# Reading a Binder Interface on a Molybdenum Cofactor Carrier

The target is the molybdenum cofactor carrier from a Marinilabiliales bacterium, and the binder is a 67-residue minibinder. Every structure and every binding outcome described here is computed; none has been measured in a laboratory.

Target sequence: MISRLRRLSGEIVFDLHNIKIISGGQSGVDRAALDFAIKYKLDCGGFCPKGRLAEDGIISGIYPLIETNSSLYKERTRLNVEISDALLIIYENNIGSGTQLAIEVAKTLNKDYHVIQVPSDEIHIDRILKWLLFLKPANINIAGPRESNDKGIYLHTIEFLEQLYGKK

Starting binder: DDDSDLSAEERRAYSQEALRVLAEILRRARSGNSESEDVVYGALVALESGSNPRRVLRKVREYKDSQ

The predicted pose of the binder on its target:
Amino acid sequence: MISRLRRLSGEIVFDLHNIKIISGGQSGVDRAALDFAIKYKLDCGGFCPKGRLAEDGIISGIYPLIETNSSLYKERTRLNVEISDALLIIYENNIGSGTQLAIEVAKTLNKDYHVIQVPSDEIHIDRILKWLLFLKPANINIAGPRESNDKGIYLHTIEFLEQLYGKK
Amino acid sequence: DDDSDLSAEERRAYSQEALRVLAEILRRARSGNSESEDVVYGALVALESGSNPRRVLRKVREYKDSQ
């Protein structure tokens, strides 16, 4: 599958599936990334607010998230960008203020980031693949708007990730 | 991180140098190939996406030196 690098002369092979997925657990893009990781048995984690808060209620314990000392979404957003090697932003119609914060933190910290609009095509998906193959991050923060800010984004994020990882 | 304070001038300088090295990699690559074309493409995506151009330059130089 094009999501994997072949073995080259005994070198360690970079595999997209070994990248740890970091998310804050919010509805929408965050939840989709975690559900995707769990479905395909990929490593995942991240920080969530004190109280495991999200717009759709308490984040289920099945998600391997660590609570911060703050109930503010912005604090766990900042931490998730800080601990990640790279940031992938996914949106359809509206990025939202929380996702805009993630981008600003990434810029301030000179983190590698990429923004992609979904649904996407093979050309843009290949661009993301080549970006990840070049950077070879150990972990990636997958972020984007909550469902209420970008209705339908949860399912479109799942579909995008399945295309990116070659599960479709 | 000491490297988090790149000025706009520094970002442009690192990006320009990265582009120069990428052009050399592409010029040396045989046609219809390959790993070099993928590296150039991925680096260009990184520079366009707001990645740290100092980090991109370092990775591009490492690849060139491995050839």
């Amino acid at each position: 599958m094009i999501s994997r690098l072949r073995r080259l002369s005994g070198e360690i092979v970079f595999d997209l599936h070994n990248i740890k997925i970091i998310s804050g657990g919010q509805s929408g893009v965050d939840r989709a990334a975690l559900d995707f990781a769990i479905k395909y048995k990929l490593d995942c984690g991240g920080f969530c607010p004190k109280g495991r808060l999200a717009e759709d209620g308490i984040i289920s314990g099945i998600y391997p998230l660590i609570e911060t000392n703050s109930s503010l979404y912005k604090e766990r957003t900042r931490l998730n960008v800080e601990i990640s090697d790279a940031l992938l932003i996914i949106y359809e119609n509206n990025i939202g203020s929380g996702t805009q914060l993630a981008i600003e933190v990434a810029k301030t910290l000179n983190k590698d980031y990429h923004v992609i609009q979904v649904p996407s095509d093979e050309i843009h998906i290949d661009r993301i693949l080549k970006w990840l193959l070049f950077l070879k991050p150990a972990n990636i923060n997958i972020a984007g708007p909550r469902e209420s800010n970008d209705k339908g984004i949860y399912l479109h994020t799942i579909e995008f990730l399945e295309q990116l990882y070659g599960k479709k | 991180d000491d490297d988090s304070d790149l000025s706009a001038e520094e970002r442009r300088a690192y990006s320009q140098e990265a582009l120069r090295v990428l052009a050399e990699i592409l010029r040396r690559a045989r046609s219809g190939n390959s790993e070099s074309e993928d590296v150039v493409y991925g680096a260009l995506v990184a520079l366009e996406s707001g990645s740290n151009p100092r980090r991109v330059l370092r990775k591009v130089r490492e690849y060139k030196d491995s050839q």

The site poses a mixed chemical problem. One target helix offers two positive charges, R127 and K130, alongside the greasy faces of W131 and F134. Next to it lies a polar edge: N110 and D112 in a loop, then Y113 and H114 in a strand. A binder has to bury grease against the helix, answer its charges, and satisfy the polar edge, all at once.

In the starting model, the binder's second helix covers the target helix. There A43 and A46 sit against F134, and E48 forms a salt bridge with R127. The binder's third helix brings R55 to D112. Each variant below is compared with the reference, meaning the best design so far.

## 1. S4E + V45K

S4, in the binder's N-terminal loop, hydrogen-bonds through its backbone to the target's N110. V45, on helix 2, rests against the target's R127 and W131.

Does the S4E + V45K variant gain or lose affinity for the target compared with the reference?

Prediction: it loses affinity, so the reference stays.

The model cannot place either new side chain reliably. A likely factor is that K45 brings a positive charge close to R127, which is also positive. The pair was tested together, so the blame can't be divided.

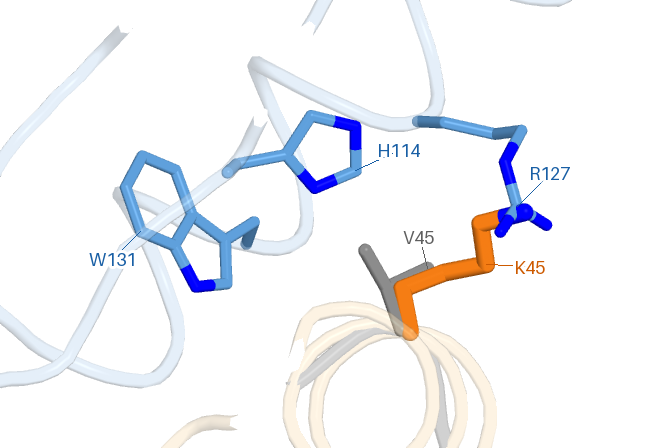
V45K laid onto the earlier design's pose, with the old side chain in gray, the new one in orange, and the target's H114, R127 and W131 in blue. In every panel, a dashed line is a polar contact in that particular model; the text follows the consensus of the predictions, so the two can differ.

## 2. Y41W + N52H

Y41, on helix 2, lies against the target's R127 and K130. N52, in the loop before helix 3, touches N110 and hydrogen-bonds to D112 through its backbone.

Does the Y41W + N52H variant bind the target less well than the reference?

Prediction: yes, less well. The reference is unchanged.

Neither W41 nor H52 settles into a trustworthy position. Tryptophan keeps the aromatic character but is bulkier than tyrosine, so it may not fit the same space; the contacts alone don't prove it.

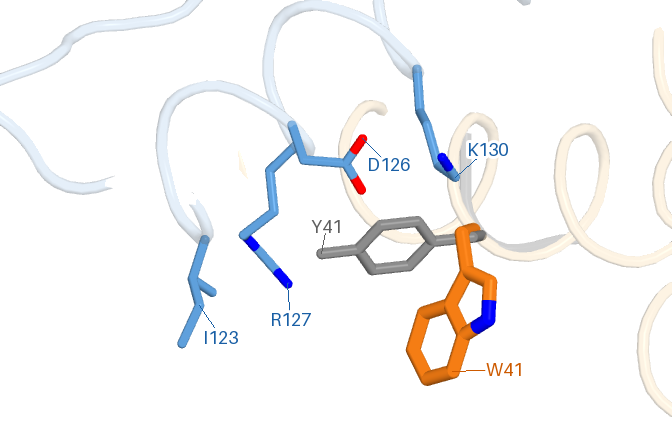
Y41W beside the target's I123, D126, R127 and K130.

## 3. E48D + S51D

E48, on helix 2, makes a salt bridge with the target's R127. S51, in the following loop, touches D112 and hydrogen-bonds to it.

Briefly: E48D + S51D and binding?

Prediction: impairs it. The reference carries on as before.

The new contacts can't be read with confidence. D51 would set a negative charge next to the negative D112, a probable source of repulsion, while D48 keeps its charge on a shorter side chain. Which matters more is not resolved.

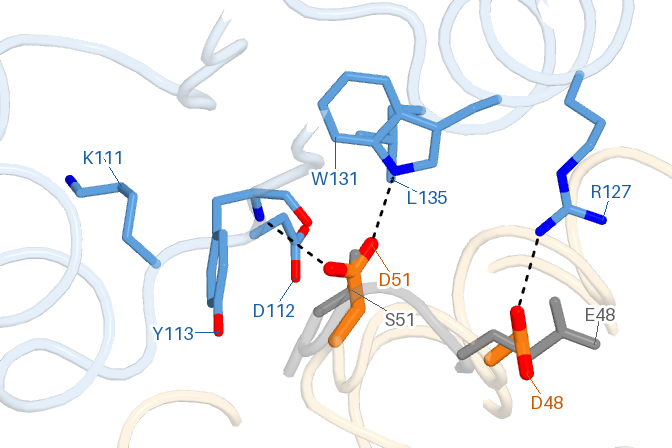
E48D and S51D near the target's K111, D112, Y113, R127, W131 and L135.

## 4. V45I + S49D

V45 lies against R127 and W131 of the target. S49, one helical turn further along helix 2, touches H114 and hydrogen-bonds to it.

I'm worried V45I + S49D might wreck binding. Should I be?

Prediction: yes, binding is expected to worsen, and the reference holds.

The model gives no dependable view of I45 or D49. Isoleucine is only slightly larger than valine, and aspartate is still polar, so the contacts do not explain this result.

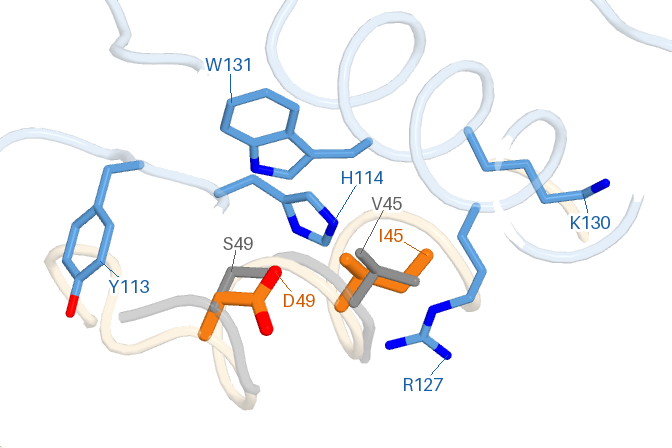
V45I and S49D near the target's Y113, H114, R127, K130 and W131.

## 5. E35R + A43E

E35, near the start of helix 2, only grazes the target's L8. A43, at the middle of the same helix, sits against F134.

Had the design carried E35R + A43E, would it have held onto the target more firmly?

Prediction: no, less firmly. The reference is kept.

Both new side chains are left without a reliable placement. At position 43, glutamate is larger than alanine and carries a charge, a poor match for the greasy ring of F134. That is the likelier weak point, though R35 was changed at the same time.

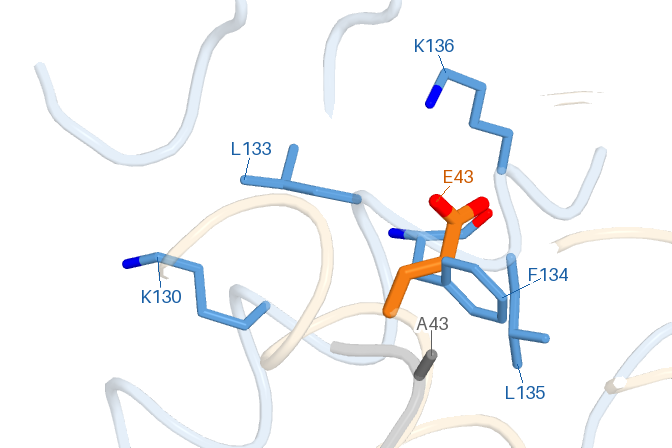
A43E laid onto the earlier design's pose, near the target's K130, L133, F134, L135 and K136.

## 6. D3T + V39I

D3, in the N-terminal loop, makes only slight contact with the target's N110. V39, on helix 2, lies against F134.

Categorise D3T + V39I: affinity-enhancing, affinity-reducing, or affinity-neutral.

Prediction: affinity-enhancing. This variant becomes the new reference, so T3 and I39 are carried forward.

T3 now hydrogen-bonds to N110 through its backbone, and I39 keeps its place against F134. Isoleucine offers a little more greasy surface than valine, which may help there. The two substitutions share the credit.

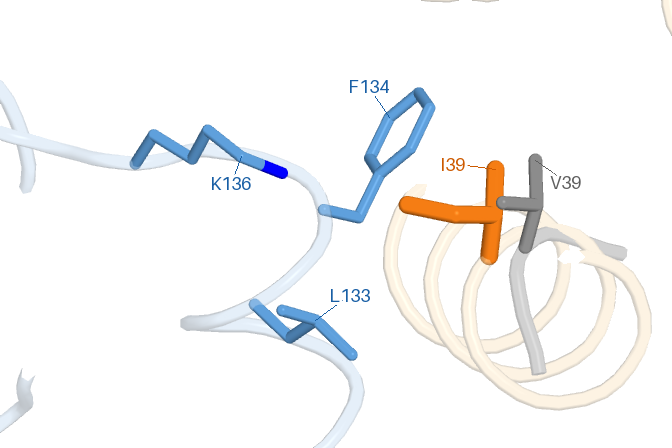
V39I beside the target's L133, F134 and K136.

## 7. V45R + E48R

V45 touches the target's R127 and W131, and E48 holds its salt bridge with R127.

Does the V45R + E48R variant gain or lose affinity compared with the reference?

Prediction: it loses affinity, and by a large margin. The reference stays.

No trustworthy contacts emerge for either arginine. The probable reason is charge: the variant removes the negative partner of R127 and puts two positive groups in its neighbourhood.

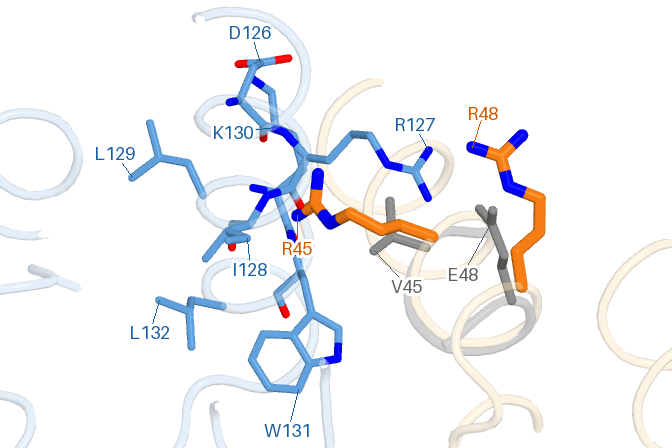
V45R and E48R laid onto the earlier design's pose, near the target's D126 to L132, including R127 and W131.

## 8. E35K + A43Y

E35 now lies near the target's R7, though the contact is marginal. A43 sits against F134.

Does the E35K + A43Y variant bind the target less well than the reference?

Prediction: yes, much less well. The reference is retained.

The positions of K35 and Y43 are both uncertain. Tyrosine is far larger than alanine, so crowding against F134 is a reasonable suspicion; K35 also places a positive charge near R7, and the pairing hides which one counts.

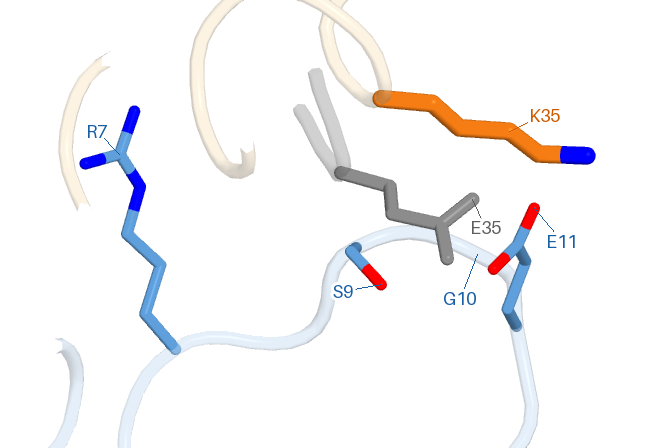
E35K near the target's R7, S9, G10 and E11.

## 9. Y41F + R55F

Y41 lies against the target's R127 and K130. R55, on helix 3, makes a salt bridge with D112, and its side chain hydrogen-bonds to the backbone of N110.

Briefly: Y41F + R55F and binding?

Prediction: impairs it severely. The reference does not change.

The model has no firm pose for either phenylalanine. F55 has no charge to offer D112 and cannot hydrogen-bond to N110, which probably costs a good deal. F41 is the milder change, but its own effect is not isolated.

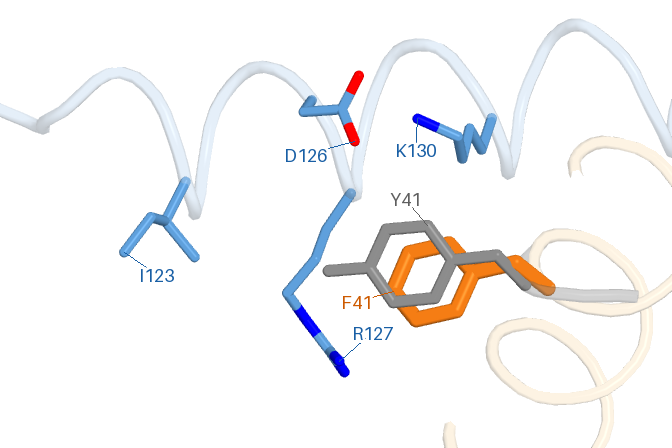
Y41F beside the target's I123, D126, R127 and K130.

## 10. E35Y + K59H

E35 makes its faint contact with the target's R7. K59, on helix 3, lies along F134.

I'm worried E35Y + K59H might wreck binding. Should I be?

Prediction: yes, binding is expected to worsen greatly. The reference stands.

Where Y35 and H59 end up is unclear. Histidine is shorter than lysine and may not reach as far along F134, but this is a tentative reading of a paired change.

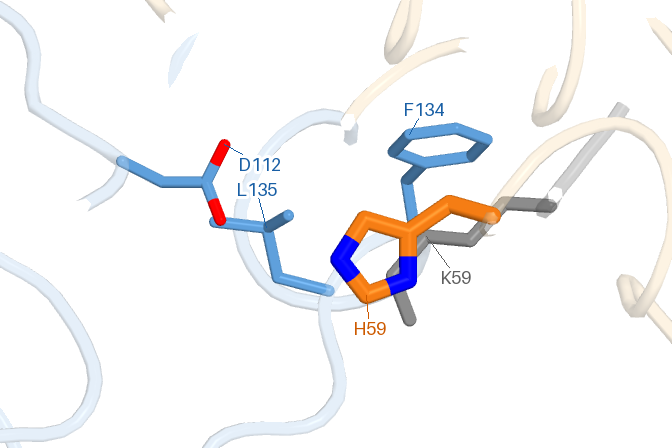
K59H near the target's D112, F134 and L135.

## 11. Y41L + S49L

Y41 covers the target's R127 and K130. The side chain of S49 hydrogen-bonds to H114 and to the backbone of Y113, and also touches H114.

Had the design carried Y41L + S49L, would it have held onto the target more firmly?

Prediction: no, far less firmly. The reference is kept.

Neither leucine can be placed with confidence. L49 cannot make hydrogen bonds through its side chain, so the polar partners at Y113 and H114 would go unanswered. L41 also gives up the aromatic ring beside two positive residues, and either loss could contribute.

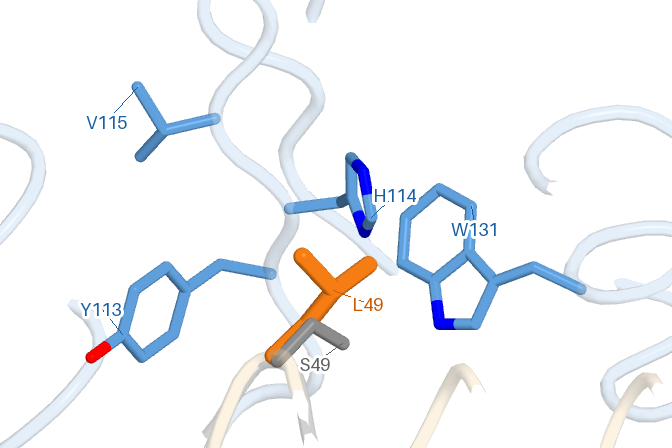
S49L laid onto the earlier design's pose, near the target's Y113, H114, V115 and W131.

## 12. V45I + A46M

V45 touches the target's R127 and W131. Its neighbour A46 sits against F134.

Categorise V45I + A46M: affinity-enhancing, affinity-reducing, or affinity-neutral.

Prediction: affinity-reducing, strongly so. The reference remains.

The model is unsure of both new side chains. Methionine is much longer than alanine, and a tight space at F134 could plausibly reject it. I45 adds only a little bulk, but it can't be cleared of a share.

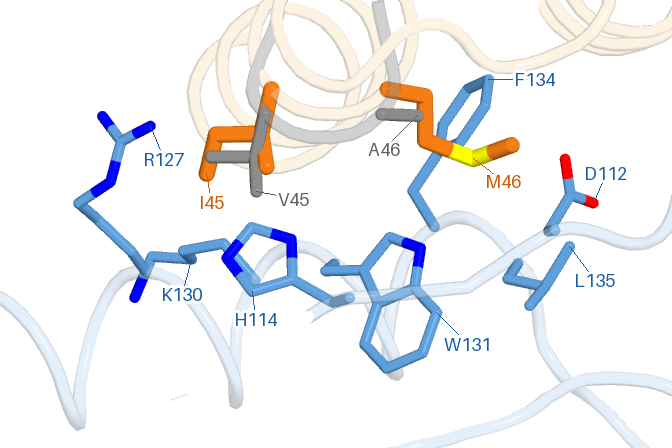
V45I and A46M near the target's D112, H114, R127, K130, W131, F134 and L135.

## 13. S4N + S49N

S4 hydrogen-bonds through its backbone to the target's N110. S49 hydrogen-bonds through its side chain to H114 and to the backbone of Y113, and touches H114.

Does the S4N + S49N variant gain or lose affinity compared with the reference?

Prediction: it gains affinity, by a large margin. It becomes the new reference, adding N4 and N49 to T3 and I39.

N49 keeps the hydrogen bond to the backbone of Y113 and the contact with H114, though not the hydrogen bond to H114. N4 has only a light touch on N110, but the backbone of D2 now hydrogen-bonds there. Elsewhere, D38 reaches I2 and I39 reaches L133. Asparagine at 49 stays polar and uncharged, which seems to suit this edge; the credit still belongs to the pair.

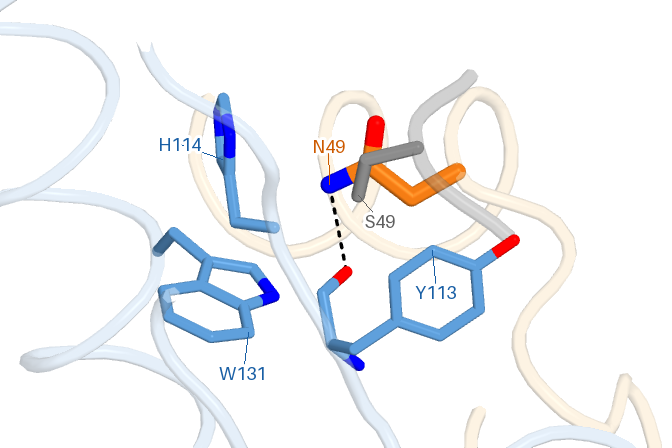
S49N beside the target's Y113, H114 and W131.

## 14. I39L + A43F

I39 now lies against the target's L133 and F134, and A43 sits against F134.

Does the I39L + A43F variant bind the target less well than the reference?

Prediction: yes, much less well. The reference is unchanged.

L39 and F43 both lack a dependable position. Phenylalanine is greasy, as F134 would seem to like, but it is much bigger than alanine, so lack of room is the likelier trouble. L39 is a subtler change of shape whose effect stays unknown.

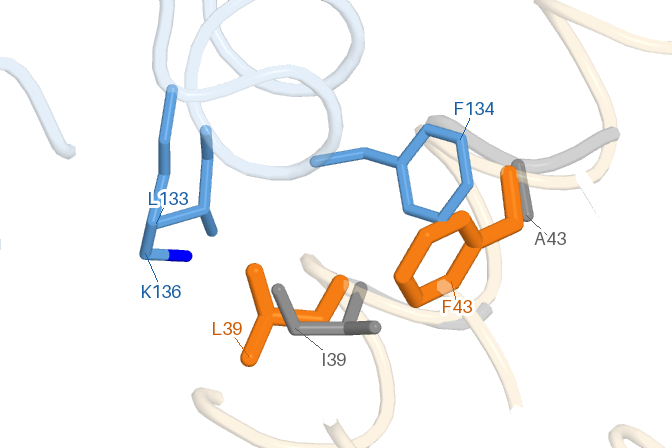
I39L and A43F laid onto the earlier design's pose, near the target's L133, F134 and K136.

## 15. E35Q + A46S

E35 now lies against the target's L5, and A46 against F134.

Briefly: E35Q + A46S and binding?

Prediction: impairs it severely. The reference holds.

This time the contacts are readable, and they look respectable. S46 still touches F134 and adds a hydrogen bond to D112, Y41 gains one to R127, and N49 gains one to H114. Against that, Q35 shifts from L5 to L8 and D38 loses I2. These losses seem too small to account for the drop, so the contacts leave it unexplained.

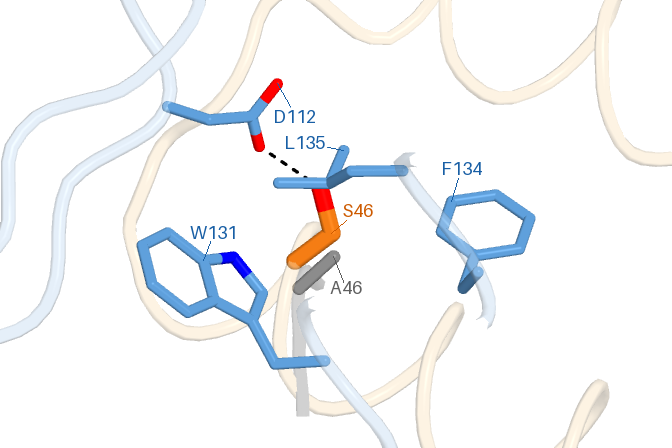
A46S near the target's D112, W131, F134 and L135.

## 16. E35L + A46M

E35 touches the target's L5, and A46 lies against F134.

I'm worried E35L + A46M might wreck binding. Should I be?

Prediction: yes, binding is expected to worsen greatly. The reference is retained.

Neither L35 nor M46 finds a reliable pose. The extra length of methionine beside F134 is again a plausible cause, but L35 changes alongside it.

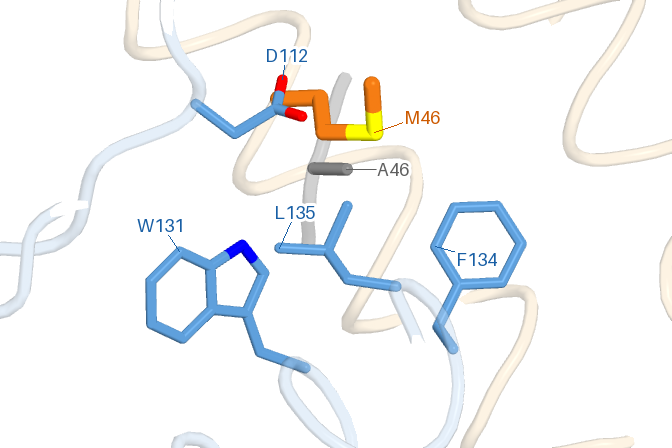
A46M near the target's D112, W131, F134 and L135.

## What this target wants from a binder

The best design overall is the variant from trial 13, which carries D3T, S4N, V39I and S49N. It is predicted to bind far better than the starting design.

Final binder: DDTNDLSAEERRAYSQEALRVLAEILRRARSGNSESEDIVYGALVALENGSNPRRVLRKVREYKDSQ

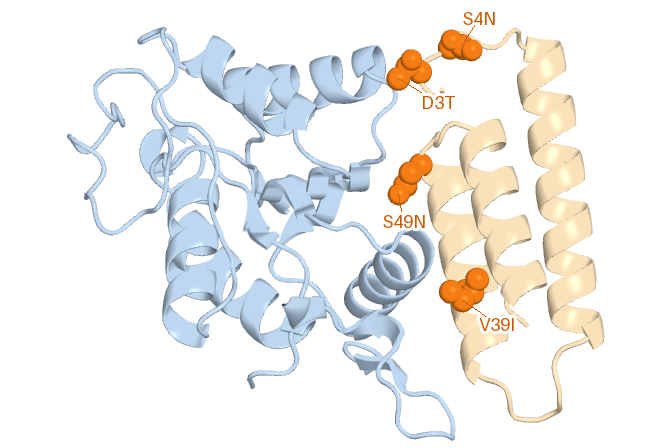
The whole final complex, with the target in pale blue, the binder in pale orange, and the side chains that differ from the start as orange spheres.

Every trial changed two positions at once, so these lessons are what the predictions favor, not proof about single residues.

Around the target's F134, the predictions favor small side chains at binder positions 43 and 46. Glutamate, tyrosine and phenylalanine all appear in losing variants at 43, as does methionine, twice, at 46. Size is not the whole story, because serine at 46 loses too. Position 39 wants a branched greasy residue: isoleucine arrives with a gain, leucine with a loss.

Near R127 and K130, keep tyrosine at 41 and glutamate at 48. Tryptophan, phenylalanine and leucine at 41 all come with losses, as do aspartate and arginine at 48. Valine is the safest choice at 45, where lysine, arginine and isoleucine never appear in a winner. Extra positive charge here looks especially unwise.

Along the polar edge, position 49 wants a neutral side chain that can hydrogen-bond to the backbone of Y113. Asparagine does this in the best design, whereas aspartate and leucine fall in losing pairs. Arginine at 55 answers D112 and N110, and serine at 51 avoids setting a negative charge against D112. Keeping asparagine at 52 and lysine at 59 is also favored, on the evidence of one losing pair each.

Finally, be cautious at position 35. Its contact is modest, yet arginine, lysine, tyrosine, glutamine and leucine all sit in losing variants. Each had a partner that could be to blame, so glutamate there is a sensible default rather than a demonstrated need.